# Side-chain changes in a minibinder against bacterial 5-hydroxyisourate hydrolase

This site on bacterial 5-hydroxyisourate hydrolase asks a binder to handle several kinds of chemistry at once. Leucine, proline and tyrosine side chains lie among histidines, arginines and exposed loop backbone. Covering nonpolar surface is generally favorable, but a polar group that loses its water in the process needs a new partner.

All structures and binding outcomes described here are computed predictions, with no measurement behind them.

Target sequence: MSAITTHVLDTSRGRPARGVLVVLEVGEAGGYREIGRGETDDDGRQRGLLPPGERPLAGTYRLTFHTGAYFAALGSESFYPTVSILFDIRDPAQHHHVPLLLSPYGYTTYRGS

Starting binder sequence: MVLKPLLDTELTKKALNKQQADGLVKFYQEEFDDFYEYYKGKNVITKAGIKVVYLPDGRANVTFTMSYEKILTKEDLQ

Here is the predicted structure of the unmutated complex.
Amino acid sequence: MSAITTHVLDTSRGRPARGVLVVLEVGEAGGYREIGRGETDDDGRQRGLLPPGERPLAGTYRLTFHTGAYFAALGSESFYPTVSILFDIRDPAQHHHVPLLLSPYGYTTYRGS
Amino acid sequence: MVLKPLLDTELTKKALNKQQADGLVKFYQEEFDDFYEYYKGKNVITKAGIKVVYLPDGRANVTFTMSYEKILTKEDLQ
């Protein structure tokens, strides 16, 4: 399990959002650099964005969820091409879980654990 | 005992049909289980709750709350 995880619910269907591409980036002076990616599994989880045992440095990170493609594959119209969430890591020793409650025209995020 | 609040979240989704509400409740239960498992044994008091309120038409409002407080040690208070 990596130091940064997510969990995606398709709120409109009441079901885990399987197959959502998630891209993790770290903030640097010149912008954001990709450091991991993967699709959510059958439970709507992505647990392998970083190599096992790797701890990210303190800094600002960005998770980008490819939600438009997810809804398009279901034949649904949606408002957001992607959803990007900026968050800070202040204590690299902590786990950072960033869930997403997703519907075609709205979303909610919060810090989990 | 000295407590430091670390997380305080309250989320409400309104007017959900049964499938939406059931899925959301299950999702929040899984999030709570992960949250509890991560913090057990770490000098943290955890609280979480899922409240379902049914509307007259049979739809539901679902509220999720989650908080934890760190129990400060002598080391923490230096």

The 78-residue binder meets the target with its first helix and its first and third strands. Each candidate is made from, and compared with, the working design, meaning the best one so far.

## Candidate 1: p.Leu11Arg

With p.Leu11Arg in its first strand, the binder comes out behind in the prediction. Binder Leu11 rests against target Thr108 and Tyr110, whereas arginine keeps only the Tyr110 contact. A compact nonpolar side chain probably fits this spot better than a long, charged one. Leucine stays.

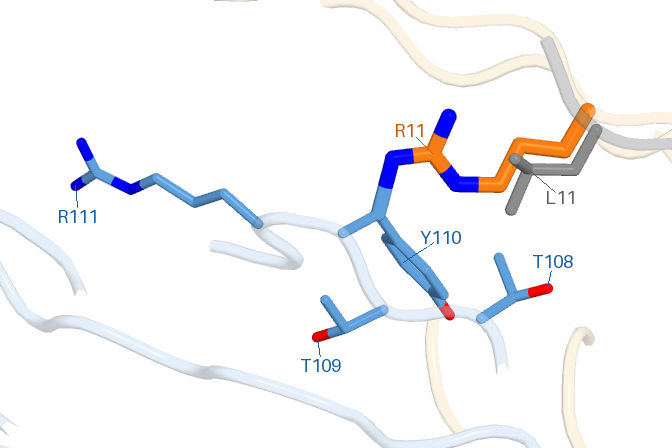
Close-up of p.Leu11Arg, with the old side chain in gray, the new one in orange, and target Thr108, Thr109, Tyr110 and Arg111 in blue. Each close-up shows one of several predicted models, with close polar atoms joined by dashes; a bond that most other predictions lack is treated as absent in the text.

## Candidate 2: p.Glu31Val

The first-helix change p.Glu31Val makes the design far less likely to bind, by the model. Binder Glu31 hydrogen-bonds to target His7, His97 and Tyr110 and lies against His7 and Pro99. The valine variant cannot be placed reliably on the target, so its contacts are unknown. Valine is short and has no side-chain hydrogen-bonding group, which plausibly accounts for the loss. The change is dropped.

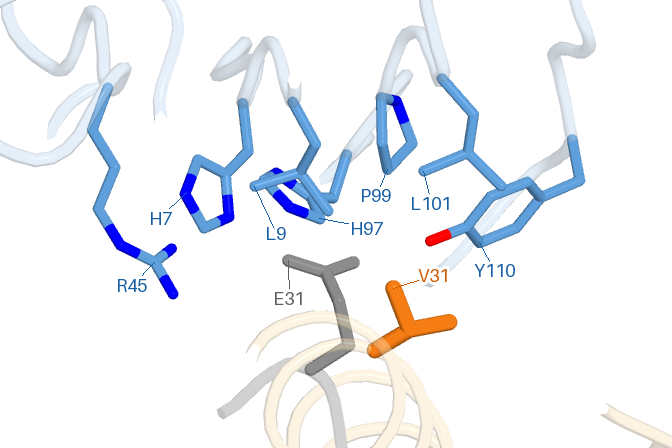
The p.Glu31Val change, shown with target residues including His7, His97, Pro99 and Tyr110.

## Candidate 3: p.Phe27Ile and p.Glu31Gln

Together, the helix changes p.Phe27Ile and p.Glu31Gln put the candidate far behind in the prediction. In the working design, binder Phe27 covers target His7, Leu9, Pro99 and Leu101, one helical turn from the hydrogen bonds of binder Glu31. The variant gives up both an aromatic ring and a negative charge, and no dependable bound arrangement emerges. This candidate alone cannot divide the blame, and neither change is kept.

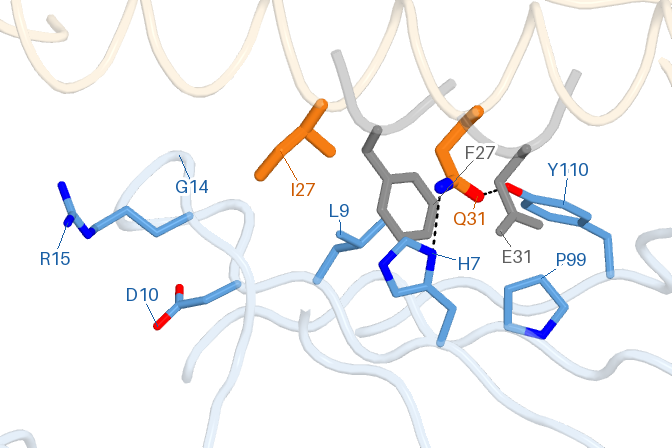
The p.Phe27Ile and p.Glu31Gln changes, with target residues including His7, Leu9, Pro99 and Tyr110.

## Candidate 4: p.Tyr68Ala

The third-strand change p.Tyr68Ala makes the design more likely to bind, by the model. Neither tyrosine nor alanine at this position touches the target consistently. Elsewhere, binder Gln19 gains contact with target Arg13 and binder Phe27 with target Val8, while binder Met66 loses target Gly112. The effect may be indirect, and these contacts do not clearly explain it. Ala68 joins the working design.

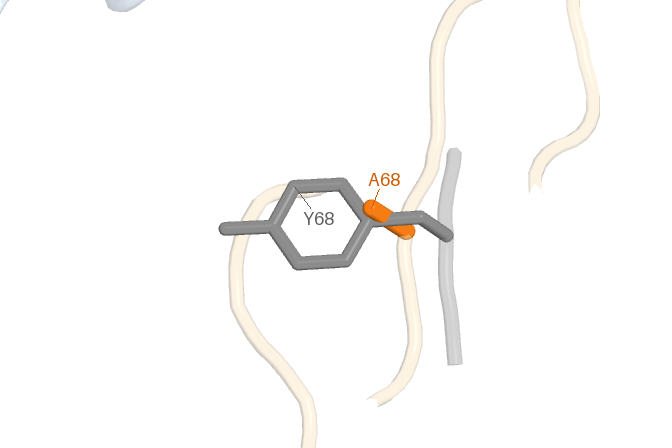
Close-up of p.Tyr68Ala, with no target residue near enough to be drawn.

## Candidate 5: p.Phe27His

Carrying p.Phe27His, the candidate falls behind the new working design in the prediction. Binder Phe27 touches target His7, Val8, Leu9, Pro99 and Leu101, and histidine gives up Val8 and Pro99. It forms a hydrogen bond to target Tyr110, but binder Glu31 loses its own bond to that residue. The smaller, more polar ring seems to cover the patch less fully and may compete with its neighbor. Phenylalanine is retained.

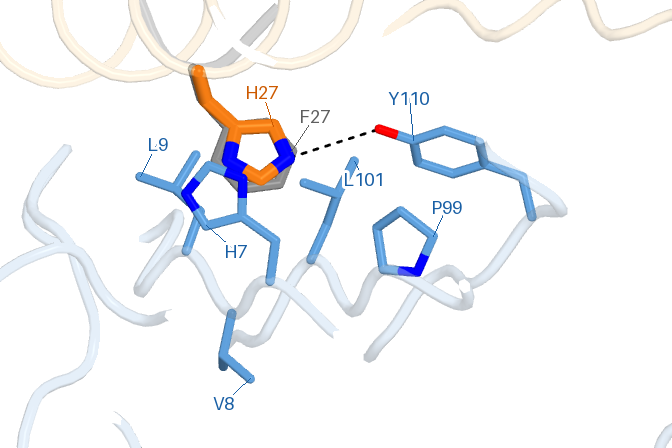
The p.Phe27His change among target His7, Val8, Leu9, Pro99, Leu101 and Tyr110.

## Candidate 6: p.Glu31Gln

On its own, p.Glu31Gln leaves the design far less likely to bind, by the model. Glutamine preserves the hydrogen bonds to target His7 and His97, but loses the bond to Tyr110 and the close fit against His7 and Pro99. The two side chains are nearly the same size, which suggests that a charged carboxylate, with both oxygens able to accept hydrogen bonds, suits this cluster better than a neutral amide. The binder keeps Glu31.

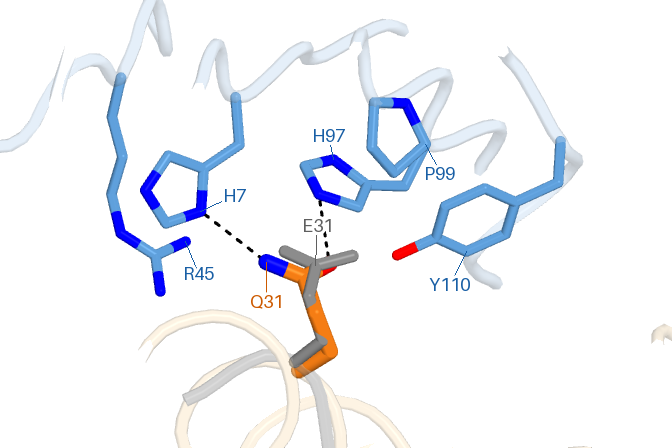
The p.Glu31Gln change beside target His7, Arg45, His97, Pro99 and Tyr110.

## Candidate 7: p.Glu31Val

Made this time in the binder carrying Ala68, p.Glu31Val comes out far behind in the prediction. The glutamate that bonds to target His7, His97 and Tyr110 is gone, and again the model finds no trustworthy placement. Whatever binder Ala68 contributes, it does not appear to make up for this loss. The working design is unchanged.

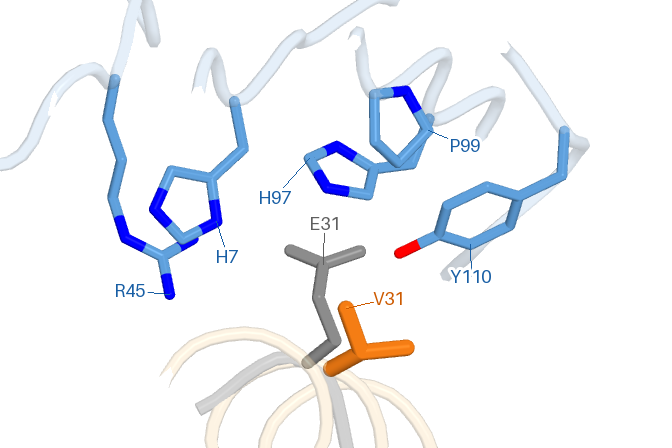
The p.Glu31Val variant laid onto the earlier design's pose, with target His7, Arg45, His97, Pro99 and Tyr110.

## Candidate 8: p.Phe27Leu

By the model, a binder with p.Phe27Leu is much less likely to bind. Of phenylalanine's target partners, leucine retains only Leu9, and it meets Arg15 and Pro16 as the binder shifts. The first strand also rearranges: binder Thr9 and Leu11 leave target Tyr110, binder Leu7 moves onto it, and binder Lys13 loses its hydrogen bond to target Thr108. Nonpolar character alone seems insufficient here, perhaps because a broad, flat ring helps seat the helix. The change is set aside.

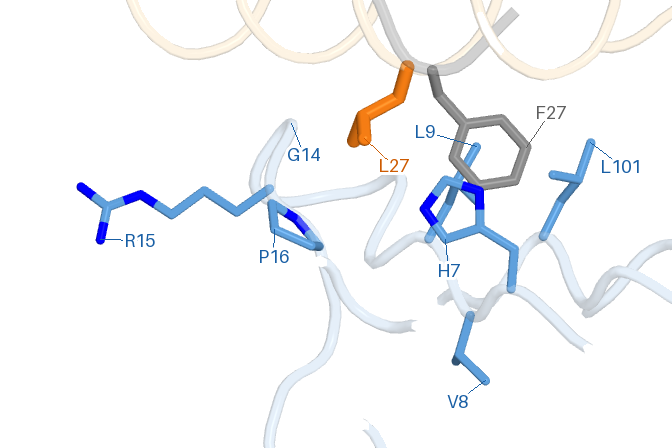
Close-up of p.Phe27Leu, with target residues including His7, Leu9, Arg15, Pro16 and Leu101.

## Candidate 9: p.Gln19Met

The helix change p.Gln19Met sends the candidate far behind in the prediction. Binder Gln19 lies against target Arg13 and hydrogen-bonds to its backbone. Methionine has a similar reach but no amide, and the variant's position on the target is too uncertain to interpret. The backbone bond may help fasten this part of the helix to the target loop. Glutamine remains.

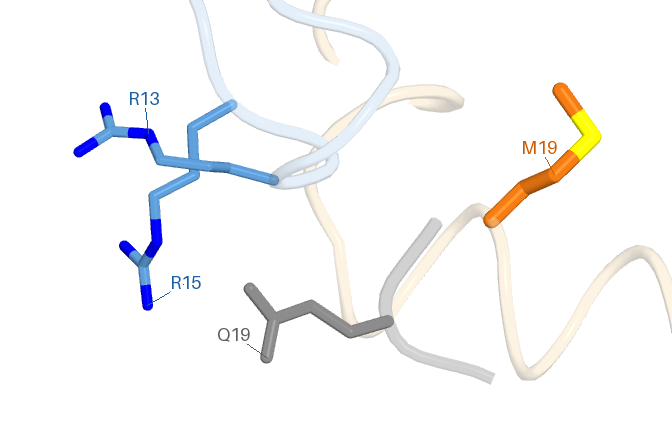
The p.Gln19Met variant superimposed on the earlier design's pose, with target Arg13 and Arg15.

## Candidate 10: p.Thr9Val and p.Asp34Glu

Combining p.Thr9Val in the first strand with p.Asp34Glu in the helix brings the candidate out ahead in the prediction. Binder Val9 touches target Tyr110 as threonine does, with a methyl in place of the hydroxyl. Binder Asp34 forms a salt bridge with target Arg45, and the longer glutamate reaches Arg47 as well. Binder Glu30 also gains a salt bridge to target Arg45, although some packing is lost, including that of binder Glu31 against target His7.

Better charge pairing and a more nonpolar neighbor for the tyrosine ring are both plausible explanations, but neither change is tested alone. Both enter the working design alongside Ala68.

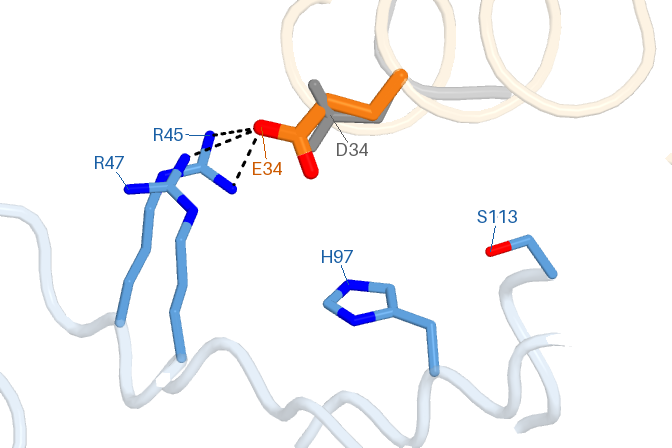
The p.Asp34Glu change with target Arg45, Arg47, His97 and Ser113.

## Candidate 11: p.Phe27Ile

With p.Phe27Ile as its only new change, the design is far less likely to bind, by the model. Isoleucine keeps target Leu9 and picks up Pro16, but loses His7, Pro99 and Leu101. The binder shifts, taking its Leu11 off target Thr108 and Tyr110, while its Lys13 bonds to target Thr11 in place of Thr108. The resemblance to the leucine variant supports the idea that a branched aliphatic group cannot stand in for the ring. Binder Phe27 stays.

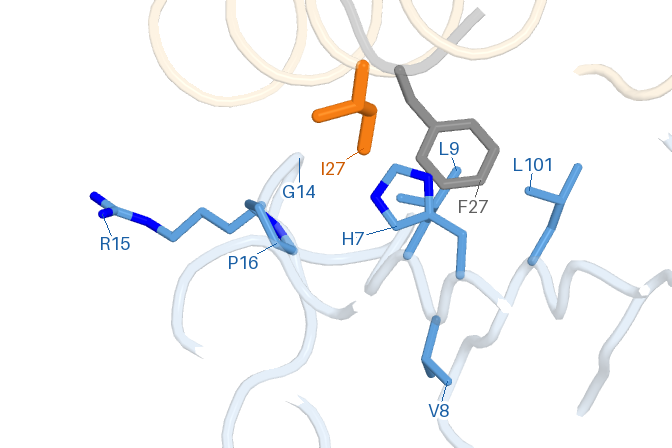
Close-up of p.Phe27Ile, with target residues including His7, Leu9, Pro16 and Leu101.

## Candidate 12: p.Glu31Tyr and p.Phe35Leu

The helix pair p.Glu31Tyr and p.Phe35Leu comes out about level with the working design in the prediction. Binder Tyr31 lacks glutamate's bond to target His97, but hydrogen-bonds to the His7 side chain and to the backbone of His7, Val8 and Leu9. It also lies against target His7, Leu9, Pro99, Leu101 and Tyr110, and its own backbone bonds to Tyr110. Binder Leu35 contacts target Tyr110, where phenylalanine only grazes Gly112.

The binder settles differently, and its Val9 and Leu11 both lose target Tyr110. Gains and losses may roughly cancel, though the share of each change is unknown. Neither is carried forward.

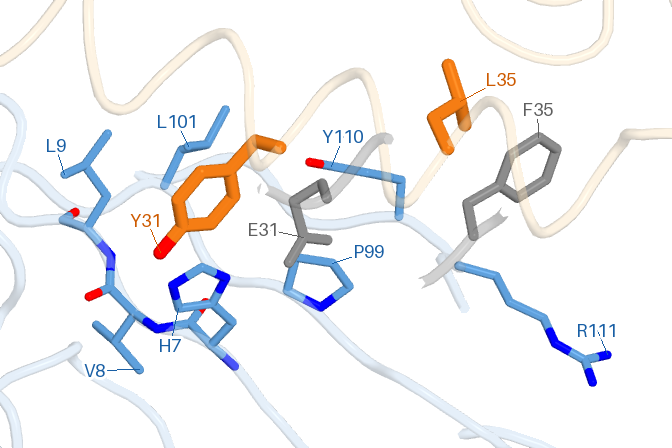
The p.Glu31Tyr and p.Phe35Leu changes, with target residues including His7, Val8, Leu9 and Tyr110.

## Candidate 13: p.Leu11Asp

The prediction places p.Leu11Asp far behind the working design. Aspartate trades leucine's contacts with target Thr108 and Tyr110 for a hydrogen bond to Ser103, and binder Tyr39 loses touch with target Ser113. The new bond probably cannot repay the lost packing and the cost of drawing a carboxylate out of water. As with arginine, a charged side chain seems ill suited here, and leucine is kept.

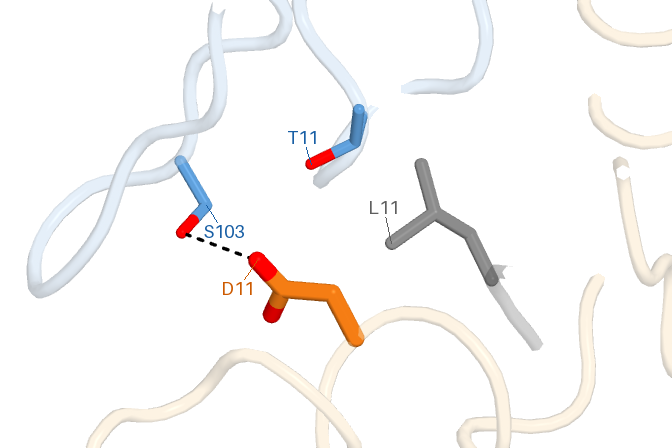
The p.Leu11Asp change with target Thr11 and Ser103, the old binder laid onto the new pose.

## Candidate 14: p.Leu11Tyr and p.Gln20His

A candidate with p.Leu11Tyr in the strand and p.Gln20His in the helix is much less likely to bind, by the model. Binder Tyr11 keeps target Thr108 but exchanges Tyr110 for Leu101. Binder Gln20 bonds to the backbone of target Ser12, whereas histidine bonds to that of Thr11 and lies along Ser12, Arg13 and Gly14.

The hydrogen bonds from binder Lys13 to target Thr108 and from binder Gln19 to target Arg13 disappear. The bulkier rings may disturb their neighbors, but their effects cannot be separated. Both changes are dropped.

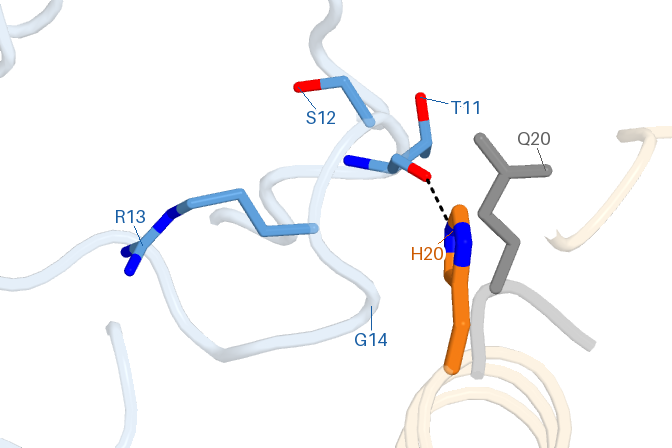
The p.Gln20His change beside target Thr11, Ser12, Arg13 and Gly14.

## Candidate 15: p.Gln20Thr

With p.Gln20Thr, the design comes out behind in the prediction. The hydrogen bond moves from the backbone of target Ser12 to that of Thr11, which the new side chain also rests against, and binder Gln19 regains packing with target Arg13. Added contact thus brings no predicted benefit. Glutamine's reach to target Ser12 may suit the loop better, though the contacts do not settle the matter. Binder Gln20 is retained.

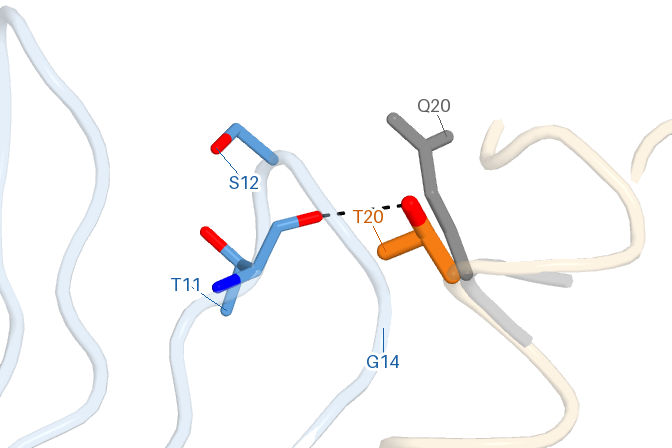
Close-up of p.Gln20Thr with target Thr11, Ser12 and Gly14.

## Candidate 16: p.Glu30Asp and p.Glu31Tyr

The adjacent helix changes p.Glu30Asp and p.Glu31Tyr make binding less likely, by the model. Binder Glu30 forms a salt bridge with target Arg45, while the shorter aspartate only brushes Arg45 and His7. Binder Tyr31 again bonds to the backbone of target His7, Val8 and Leu9, but lacks glutamate's bonds to His97 and Tyr110. The binder shifts, and its Val9 and Leu11 leave target Tyr110.

The missing salt bridge may explain why this pair fares worse than candidate 12, but that candidate also differs at binder position 35. Neither change is adopted.

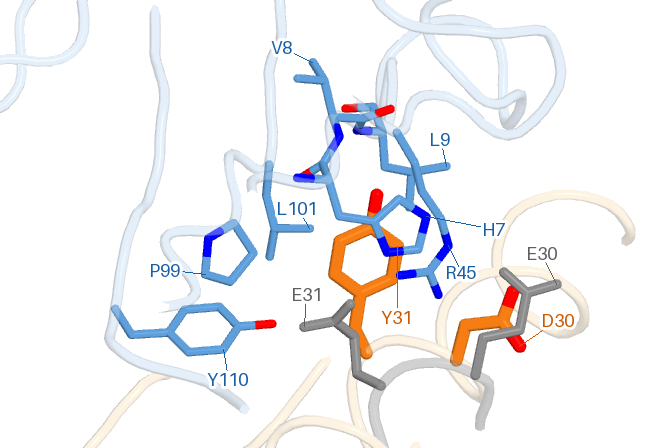
The p.Glu30Asp and p.Glu31Tyr changes, with target residues including His7, Val8, Leu9, Arg45 and Tyr110.

## Final design: p.Thr9Val, p.Asp34Glu and p.Tyr68Ala

Candidate 10 is the best design overall. It comes out ahead of the starting binder in the prediction, and its interface is modelled with confidence.

Final binder sequence: MVLKPLLDVELTKKALNKQQADGLVKFYQEEFDEFYEYYKGKNVITKAGIKVVYLPDGRANVTFTMSAEKILTKEDLQ

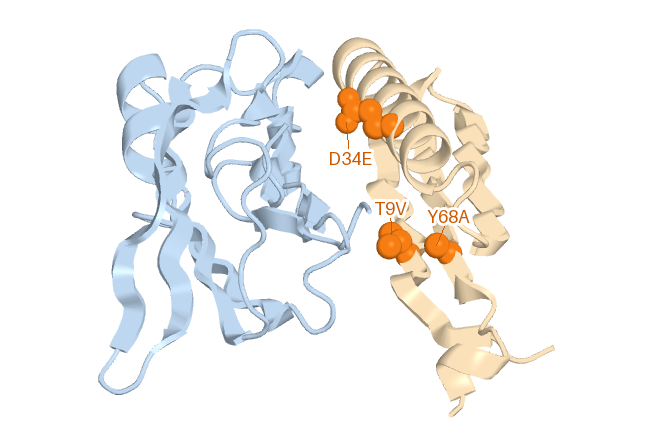
The whole final complex, with the target in pale blue, the binder in pale orange, and the side chains that differ from the start as orange spheres.

## What this target wants from a binder

The predictions favor a helix that presents an aromatic ring and a carboxylate one turn apart. Binder Phe27 covers the patch formed by target His7, Leu9, Pro99 and Leu101, where histidine does worse and leucine or isoleucine far worse. Binder Glu31 bonds to target His7, His97 and Tyr110, and both valine and glutamine are strongly disfavored in its place. The charge is not an absolute requirement, since tyrosine draws level in a shifted arrangement when paired with binder Leu35.

Around this center, the model prefers glutamines at binder positions 19 and 20, bonding to the loop backbone of target Arg13 and Ser12. The best design also offers glutamates at positions 30 and 34 to target Arg45, the latter reaching Arg47 too, and sets its Val9 against target Tyr110, though these residues are tested only in combinations. Binder position 11 does best with leucine against target Thr108 and Tyr110. Alanine is preferred to tyrosine at binder position 68, for reasons the contacts leave open.

The predictions argue against a charge at binder position 11, losing the ring at 27, and removing the hydrogen-bonding groups at 19 or 31. They also caution against judging a change by its new contacts alone, since these often come at the expense of existing ones.